# Designing a nanobody against an archaeal CBS domain-containing protein

The target is a CBS domain-containing protein from Archaea: MTVADLMRKEVVTTSPETPVNEVATAMRDENVGSAVVVEDNIPAGLVTDRDITVRVAADQLDPAAMPAENIMTEDPVTVDVDTGVFELCSRMCEEGVRRMPVVDDGELAGIITLDDLTVLLTGELRNLAGVIEAESPPY

The starting nanobody, numbered sequentially along its chain: EVQLVESGGGLVQAGGSLRLFCAASGFTIEGITIAWLRQAPGKRREWVALIRKDDSTAYADSVKDRFTISRDNAKNTVSLQMNSLKPEDTAIYFCARKLPDGRMLWGQGTQVTVSS

This is the structural model for those sequences.
């Protein structure tokens, strides 16, 4: 099982010059917590809903007058589509990140999140528990 | 301790020029994206210009062709040359960077006042 099997292939993307209010609109319309900033389909940055909230509300930035590249996390941690699930979990822990753009030969192929991974693994644990319950004597 | 300190603000007549400086301490400015923003009285902060880690630049439409951002790695500064100043350029000007932990580092700001 690799990252390719788990990733979301539909990724909200934006350009570096896109105003932050348009990034937020895209995230709202697609019901996602982040957008990947790309240049020629190569990940250049990551913008989260938390980034936008803090900049607009706490820092009083005008979101219509602010490009994504000014608030994005530059050079986000990425993972290759061929990466195994256990290596992915280790990378997320080591890097301290909740989401990673997925790349194939350097180009954006998808996105994977801690939430999606946790939901998947919890489902697998539920399936294994069902086998144990069915085969284990009650006493 | 990391800091950004702006300087070079002042009073200037419309059509005049000023040069602002953003001095960094506690980190090296080379290879870091630095932005200039401004805040007019009663307004939100708006982006003005940025210089990227590869020294490419971008500008807000309102200042394009009048303002020039540049980097001096030897002095550990970023500067903003402001030409053909207008009364609507009156604001406190800030430089800023995003820290690796996700916080924005701001300077204290320098006042630019353009009289008509």
């Amino acid at each position: 099982m690799t990252v390719a099997d788990l990733m979301r292939k539909e990724v909200v993307t934006t350009s570096p010059e896109t105003p932050v209010n348009e990034v937020a609109t895209a995230m709202r319309d697609e019901n996602v917590g982040s957008a990947v900033v790309v240049e020629d389909n190569i990940p250049a940055g990551l913008v989260t809903d938390r980034d936008i909230t803090v900049r607009v509300a706490a820092d009083q930035l005008d979101p219509a007058a602010m490009p994504a590249e000014n608030i994005m996390t530059e050079d986000p941690v990425t993972v290759d589509v061929d990466t195994g699930v256990f290596e992915l979990c280790s990378r997320m822990c080591e890097e301290g990140v909740r989401r990673m753009p997925v790349v194939d030969d350097g180009e954006l192929a998808g996105i994977i999140t801690l939430d999606d991974l946790t939901v998947l693994l919890t489902g697998e644990l539920r399936n294994l528990a069902g086998v144990i319950e069915a085969e284990s004597p009650p006493y | 301790e990391v800091q950004l300190v702006e300087s070079g603000g002042g009073l200037v007549q419309a059509g005049g020029s000023l040069r602002l400086f953003c001095a960094a301490s506690g980190f090296t400015i080379e290879g870091i994206t630095i932005a200039w923003l401004r805040q007019a009285p009663g307004k939100r902060r708006e982006w003005v210009a940025l210089i990227r880690k590869d020294d490419s630049t971008a500008y807000a439409d309102s200042v394009k062709d009048r303002f020039t951002i540049s980097r001096d790695n030897a002095k550990n500064t970023v500067s903003l040359q402001m030409n053909s100043l207008k009364p609507e350029d009156t604001a406190i000007y800030f430089c800023a960077r995003k820290l690796p932990d996700g916080r924005m580092l701001w300077g204290q700001g320098t006042q630019v006042t353009v009289s008509s």

All structures here are computed, and effects on binding are inferred from the modelled interfaces rather than measured.

## CDR3 and the neighbouring loops

In the binder's CDR3, G102 hydrogen-bonds through its backbone to target R55, while R103 has no lasting contact. What do G102E and R103D do?

Result: The pair is expected to enhance affinity and becomes the working design. E102 keeps the backbone bond and adds a hydrogen bond to target T48, though it lies near the like-charged D51. D103 grazes R55. A more negative loop may suit the target's nearby arginines.

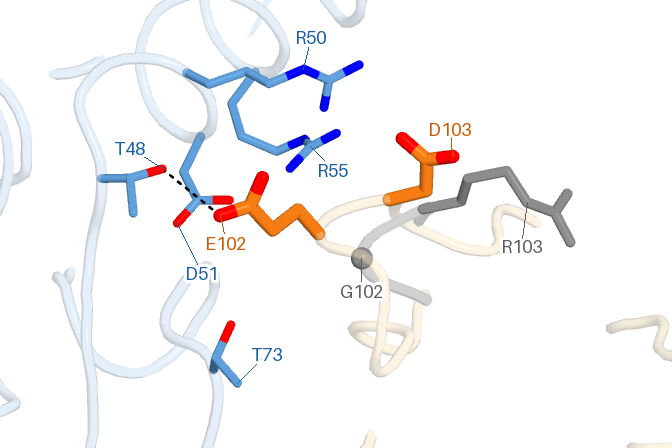
G102E and R103D near target T48, R50, D51 and R55, with old side chains gray, new ones orange and target residues blue. The close-ups each come from a single predicted structure, whose polar contacts are dashed; a bond that most other predictions lack is treated as absent in the text.

Binder A35 in CDR1 brushes target N70, and L50 in CDR2 rests against target E69. How do A35E and L50I fare?

Result: Predicted binding is much weaker, so both are dropped. E35 forms a salt bridge with target R55 and I50 meets N70, but the pose shifts and framework R44 loses its bonds to the target backbone. The new bridge apparently cannot offset that disruption.

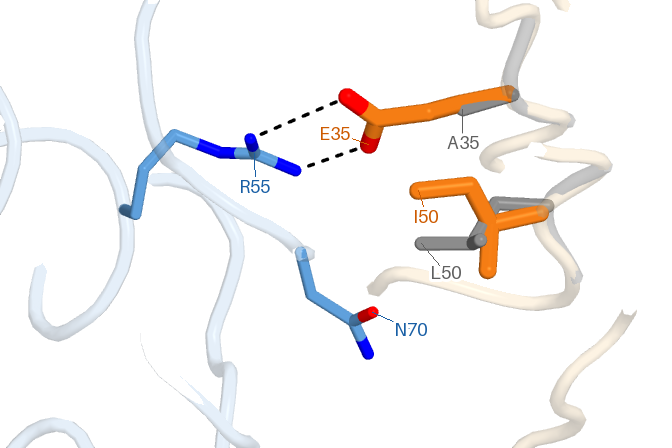
A35E and L50I with target R55 and N70, the old binder overlaid on the new pose.

Binder E102 bonds to target T48 and R55, and D103 grazes R55. What if E102F and D103S remove both charges?

Result: This variant is expected to reduce affinity sharply. F102 lies against target T73 and keeps the backbone bond, but the T48 bond disappears, and binder K98 loses its bond to T73. An aromatic ring may fit this polar patch poorly.

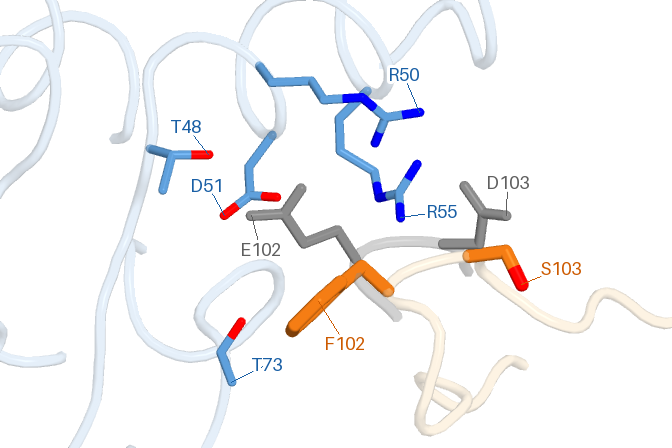
E102F and D103S near target T48, R50, D51, R55 and T73.

## The binder's lysines and their surroundings

CDR2's K53 touches target E74 and pairs with D75. CDR3's K98 pairs with target D51, contacts I71 and M72, and hydrogen-bonds to T73. What follows from K53G and K98D?

Result: Predicted affinity falls steeply, and no reliable complex emerges. Removing both positive charges and placing an acid near target D51 is a plausible cause.

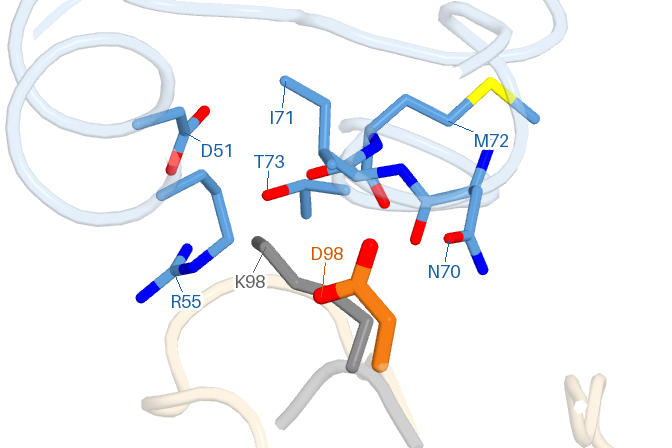
K98D overlaid on the earlier pose, with target D51, R55, I71, M72 and T73.

Binder A58 in CDR2 skims target E69, while M104 in CDR3 leans on target R55. What about A58Y with M104T?

Result: The variant is predicted to bind far more weakly, and its placement is uncertain. Tyrosine may crowd the interface, or threonine may be too short to cover R55.

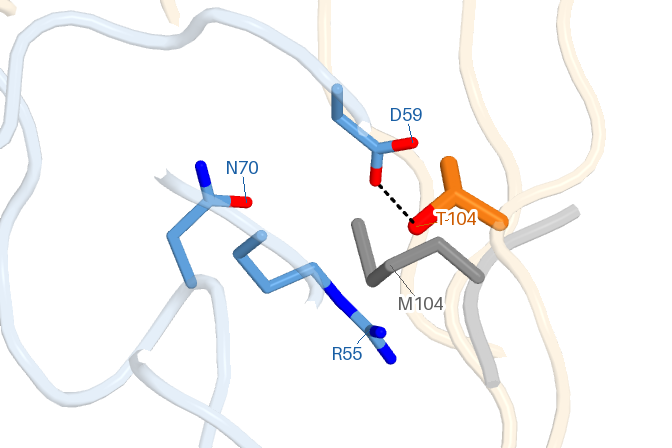
M104T near target R55, D59 and N70.

Binder K53 engages target E74 and D75, and E102 sits near target D51. How do K53P and the charge reversal E102R compare?

Result: They are expected to reduce affinity. R102 gains a salt bridge to D51 and a bond to T73, but P53 makes no lasting contact and K98 lets go of T73. These losses may outweigh the new pairing.

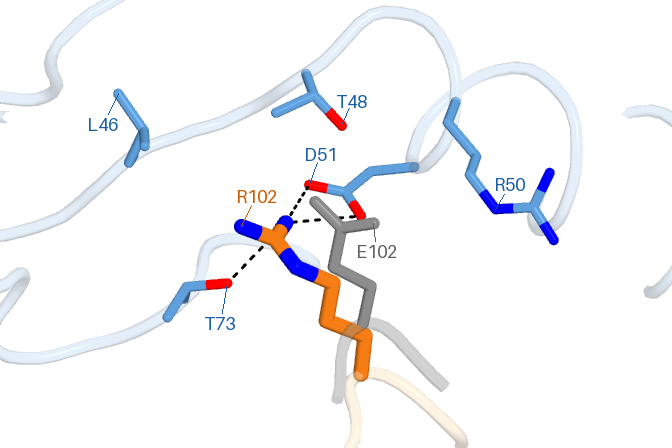
E102R near target T48, R50, D51 and T73.

## Polar contacts from CDR1 and CDR3

CDR1's T33 hydrogen-bonds to target E74, and binder E102 to target T48. What happens with T33H and E102N?

Result: Predicted affinity is about the same, and the working design stays. H33 contacts target E69 and bonds to N70, while N102 bonds to D51, T73 and the I71 backbone. New bonds seem to balance lost ones, so a charge at 102 may be dispensable.

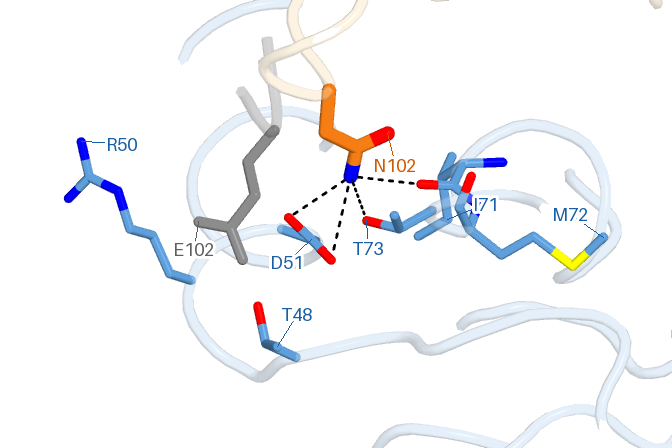
E102N near target T48, D51, I71, M72 and T73.

Binder L50 touches target E69, and K98 reaches D51, I71, M72 and T73. How do the larger residues of L50Y and K98R behave?

Result: Weaker binding is predicted. Y50 still meets E69, and R98 keeps the D51 and T73 links and bonds to the I71 backbone. However, R98 loses lysine's packing and approaches the positive target R55, suggesting that charge alone is insufficient here.

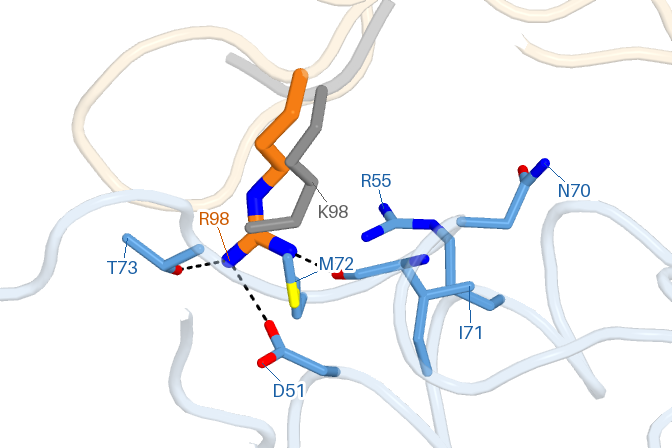
K98R among target D51, R55, I71, M72 and T73.

Binder E102 reaches target T48, with D103 at the edge of R55. What is the effect of E102D and D103Q?

Result: The pair is expected to reduce affinity. D102 retains only the backbone bond to R55, which Q103 just brushes. The shorter reach at 102, the lost charge at 103, or both could be responsible.

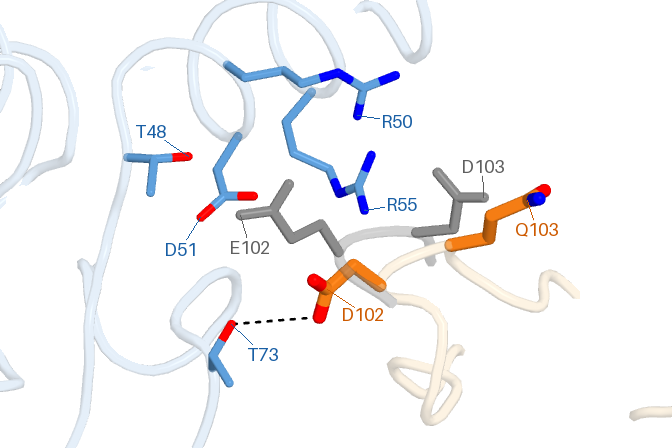
E102D and D103Q near target T48, R50, D51 and R55.

## The tips of CDR2 and CDR3

Neither S56 in CDR2 nor D101 in CDR3 touches the target consistently. What do S56T and D101Y bring?

Result: This variant is predicted to bind more tightly and becomes the working design. Y101 nestles against target T73, V77 and V97, with hydrogen bonds to T73 and the V77 backbone. Binder E102 now only grazes D51, while D103 forms salt bridges with target R50 and R55. Since T56 remains out of contact, tyrosine covering a partly hydrophobic patch is the likelier cause, though it is never introduced alone.

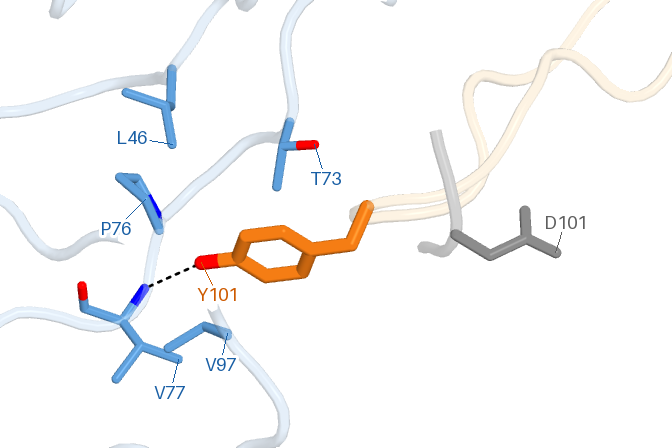
D101Y near target L46, T73, P76, V77 and V97.

## CDR1 and the target's charged face

Binder T33 bonds to target E74, and E102 is just within reach of target D51. How do T33Y and E102F fare?

Result: A large drop in affinity is expected. Y33 lies against target N70 and E74 without the hydrogen bond. F102 presses on D51, and binder K98 loses its salt bridge there, perhaps displaced by the added bulk.

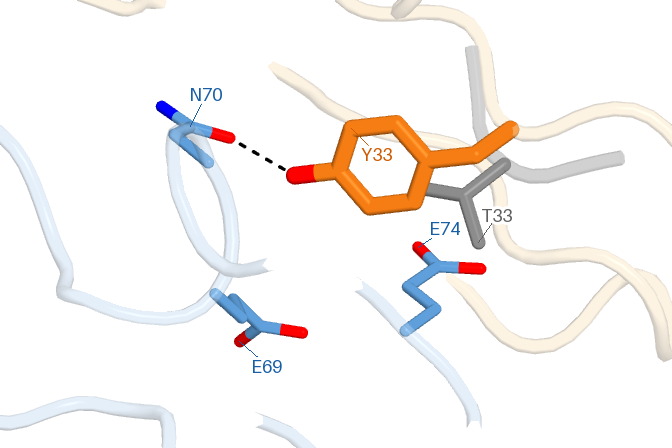
T33Y near target E69, N70 and E74.

Binder T33 bonds to target E74, while D103 bridges target R50 and R55. What changes with T33I and D103E?

Result: The variant is predicted to bind more weakly. I33 touches E74 but cannot hydrogen-bond through its side chain, and E103 only skims R55. Although binder E102 picks up R50, Y101 loses its hydrogen bonds. Aspartate's length may help position the loop.

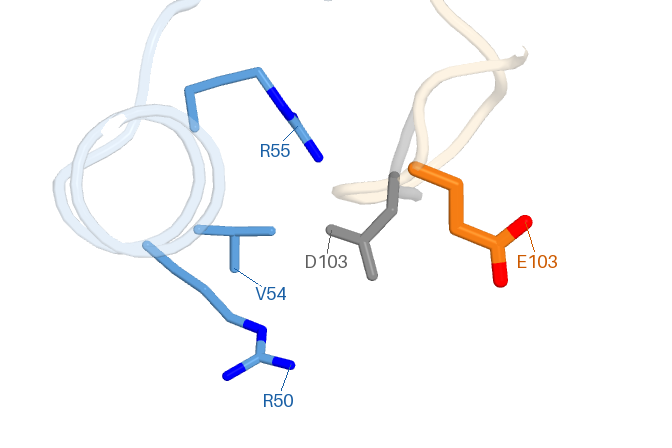
D103E near target R50, V54 and R55.

Given those same contacts to target E74, R50 and R55, what comes of T33S with D103P?

Result: The pair is expected to reduce affinity greatly. S33 preserves the E74 bond, but P103 trades the salt bridges for contact with target V54, and framework R44 and R45 lose bonds to the target backbone. Proline, uncharged and rigid, is the stronger suspect.

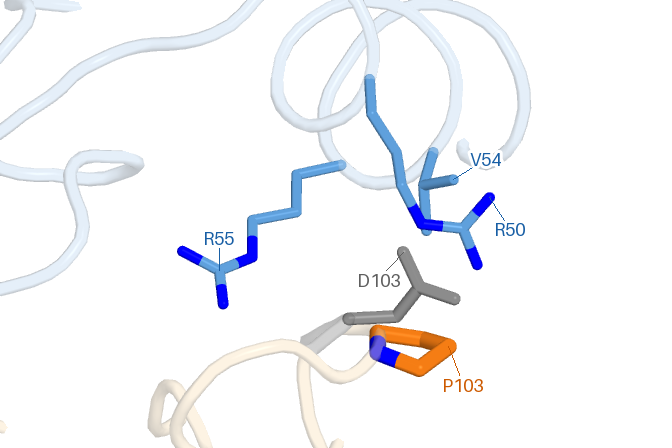
D103P near target R50, V54 and R55.

## Packing around CDR3

Binder L50 meets target E69, and Y101 covers target T73, V77 and V97. What do L50F and Y101R do?

Result: Much weaker binding is predicted. F50 keeps the E69 contact, but R101 finds no stable partner, and framework hydrogen bonds are lost. A charged side chain probably suits the valines poorly.

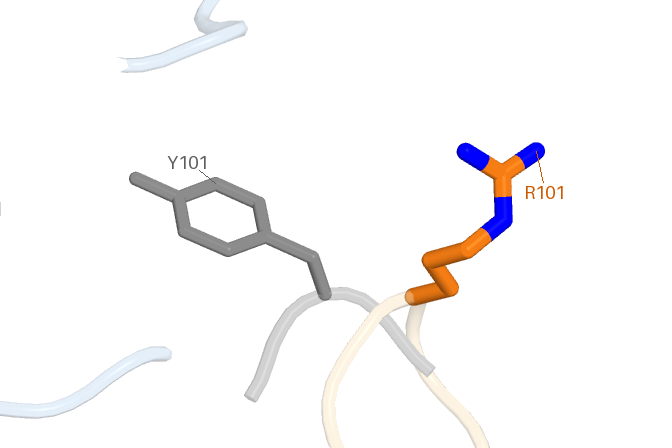
Y101R, with the old binder overlaid on the new pose and no target residue near enough to draw.

Binder K98 pairs with target D51, and Y101 lies on target T73, V77 and V97. How about K98G and Y101L?

Result: Expected affinity drops sharply, and the model cannot place the binder reliably. Glycine removes the salt bridge and leucine lacks tyrosine's ring and hydroxyl, so either could contribute.

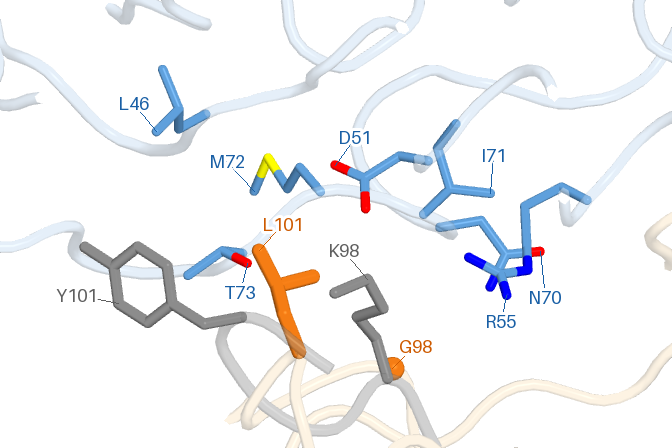
K98G and Y101L overlaid on the earlier pose, with target L46, D51, I71, M72 and T73.

Binder T33 bonds to target E74, and M104 rests on target R55. What follows from T33N and M104A?

Result: This variant is predicted to bind far more weakly. N33 maintains the E74 bond, whereas A104 scarcely reaches R55 and binder K98 loses T73. As with M104T, a shorter side chain may leave R55 poorly covered.

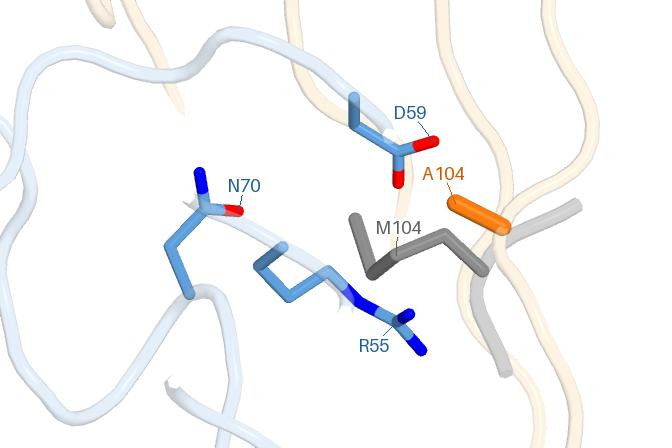
M104A near target R55, D59 and N70.

Binder L50 contacts target E69, and Y101 the patch around target V77. How does L50F fare alongside Y101M?

Result: A steep loss of affinity is expected. F50 touches target E69 and N70, but M101 fails to settle on the target, and K98 loses D51, I71 and M72. Hydrophobicity alone may not replace tyrosine, though L50F could share the blame.

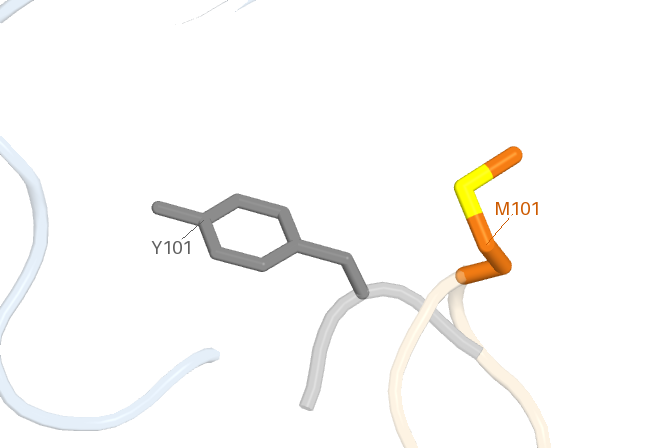
Y101M, with the old binder overlaid on the new pose and no target residue close enough to show.

## What this target wants

The best design carries S56T, D101Y, G102E and R103D. It has a confidently modelled interface and is predicted to bind much more tightly than the start.

Its sequence: EVQLVESGGGLVQAGGSLRLFCAASGFTIEGITIAWLRQAPGKRREWVALIRKDDTTAYADSVKDRFTISRDNAKNTVSLQMNSLKPEDTAIYFCARKLPYEDMLWGQGTQVTVSS

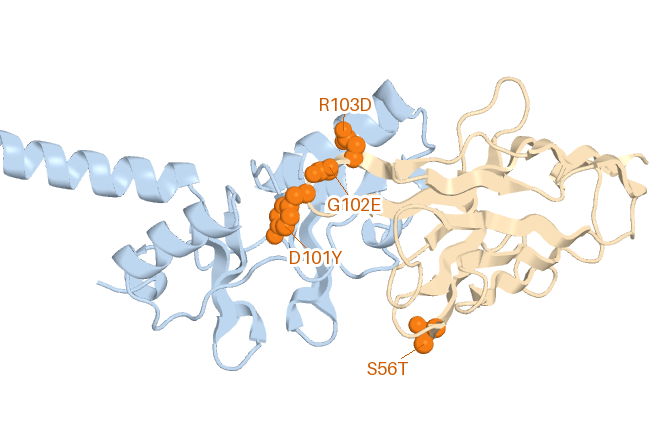
The final complex, with the target pale blue, the binder pale orange and changed side chains as orange spheres.

Mutations come in pairs throughout, so individual preferences are inferences. In CDR3, the predictions favor lysine at 98 for target D51 and T73, tyrosine at 101 for T73, V77 and V97, aspartate at 103 for R50 and R55, and methionine's long side chain at 104 against R55. Position 102 accepts glutamate and, in one pairing, asparagine.

Elsewhere, they favor a hydrogen-bonding residue such as threonine at binder position 33, leucine at 50, and the positive R52 and K53 facing target E69 and D75. Framework L37, Q39, R44, R45, W47 and W106, never mutated here, hold the target stretch from V56 to P67.

The predictions argue against phenylalanine at 102, proline at 103, shortening 104, replacing K98 or Y101, and gaining a salt bridge at the cost of established contacts.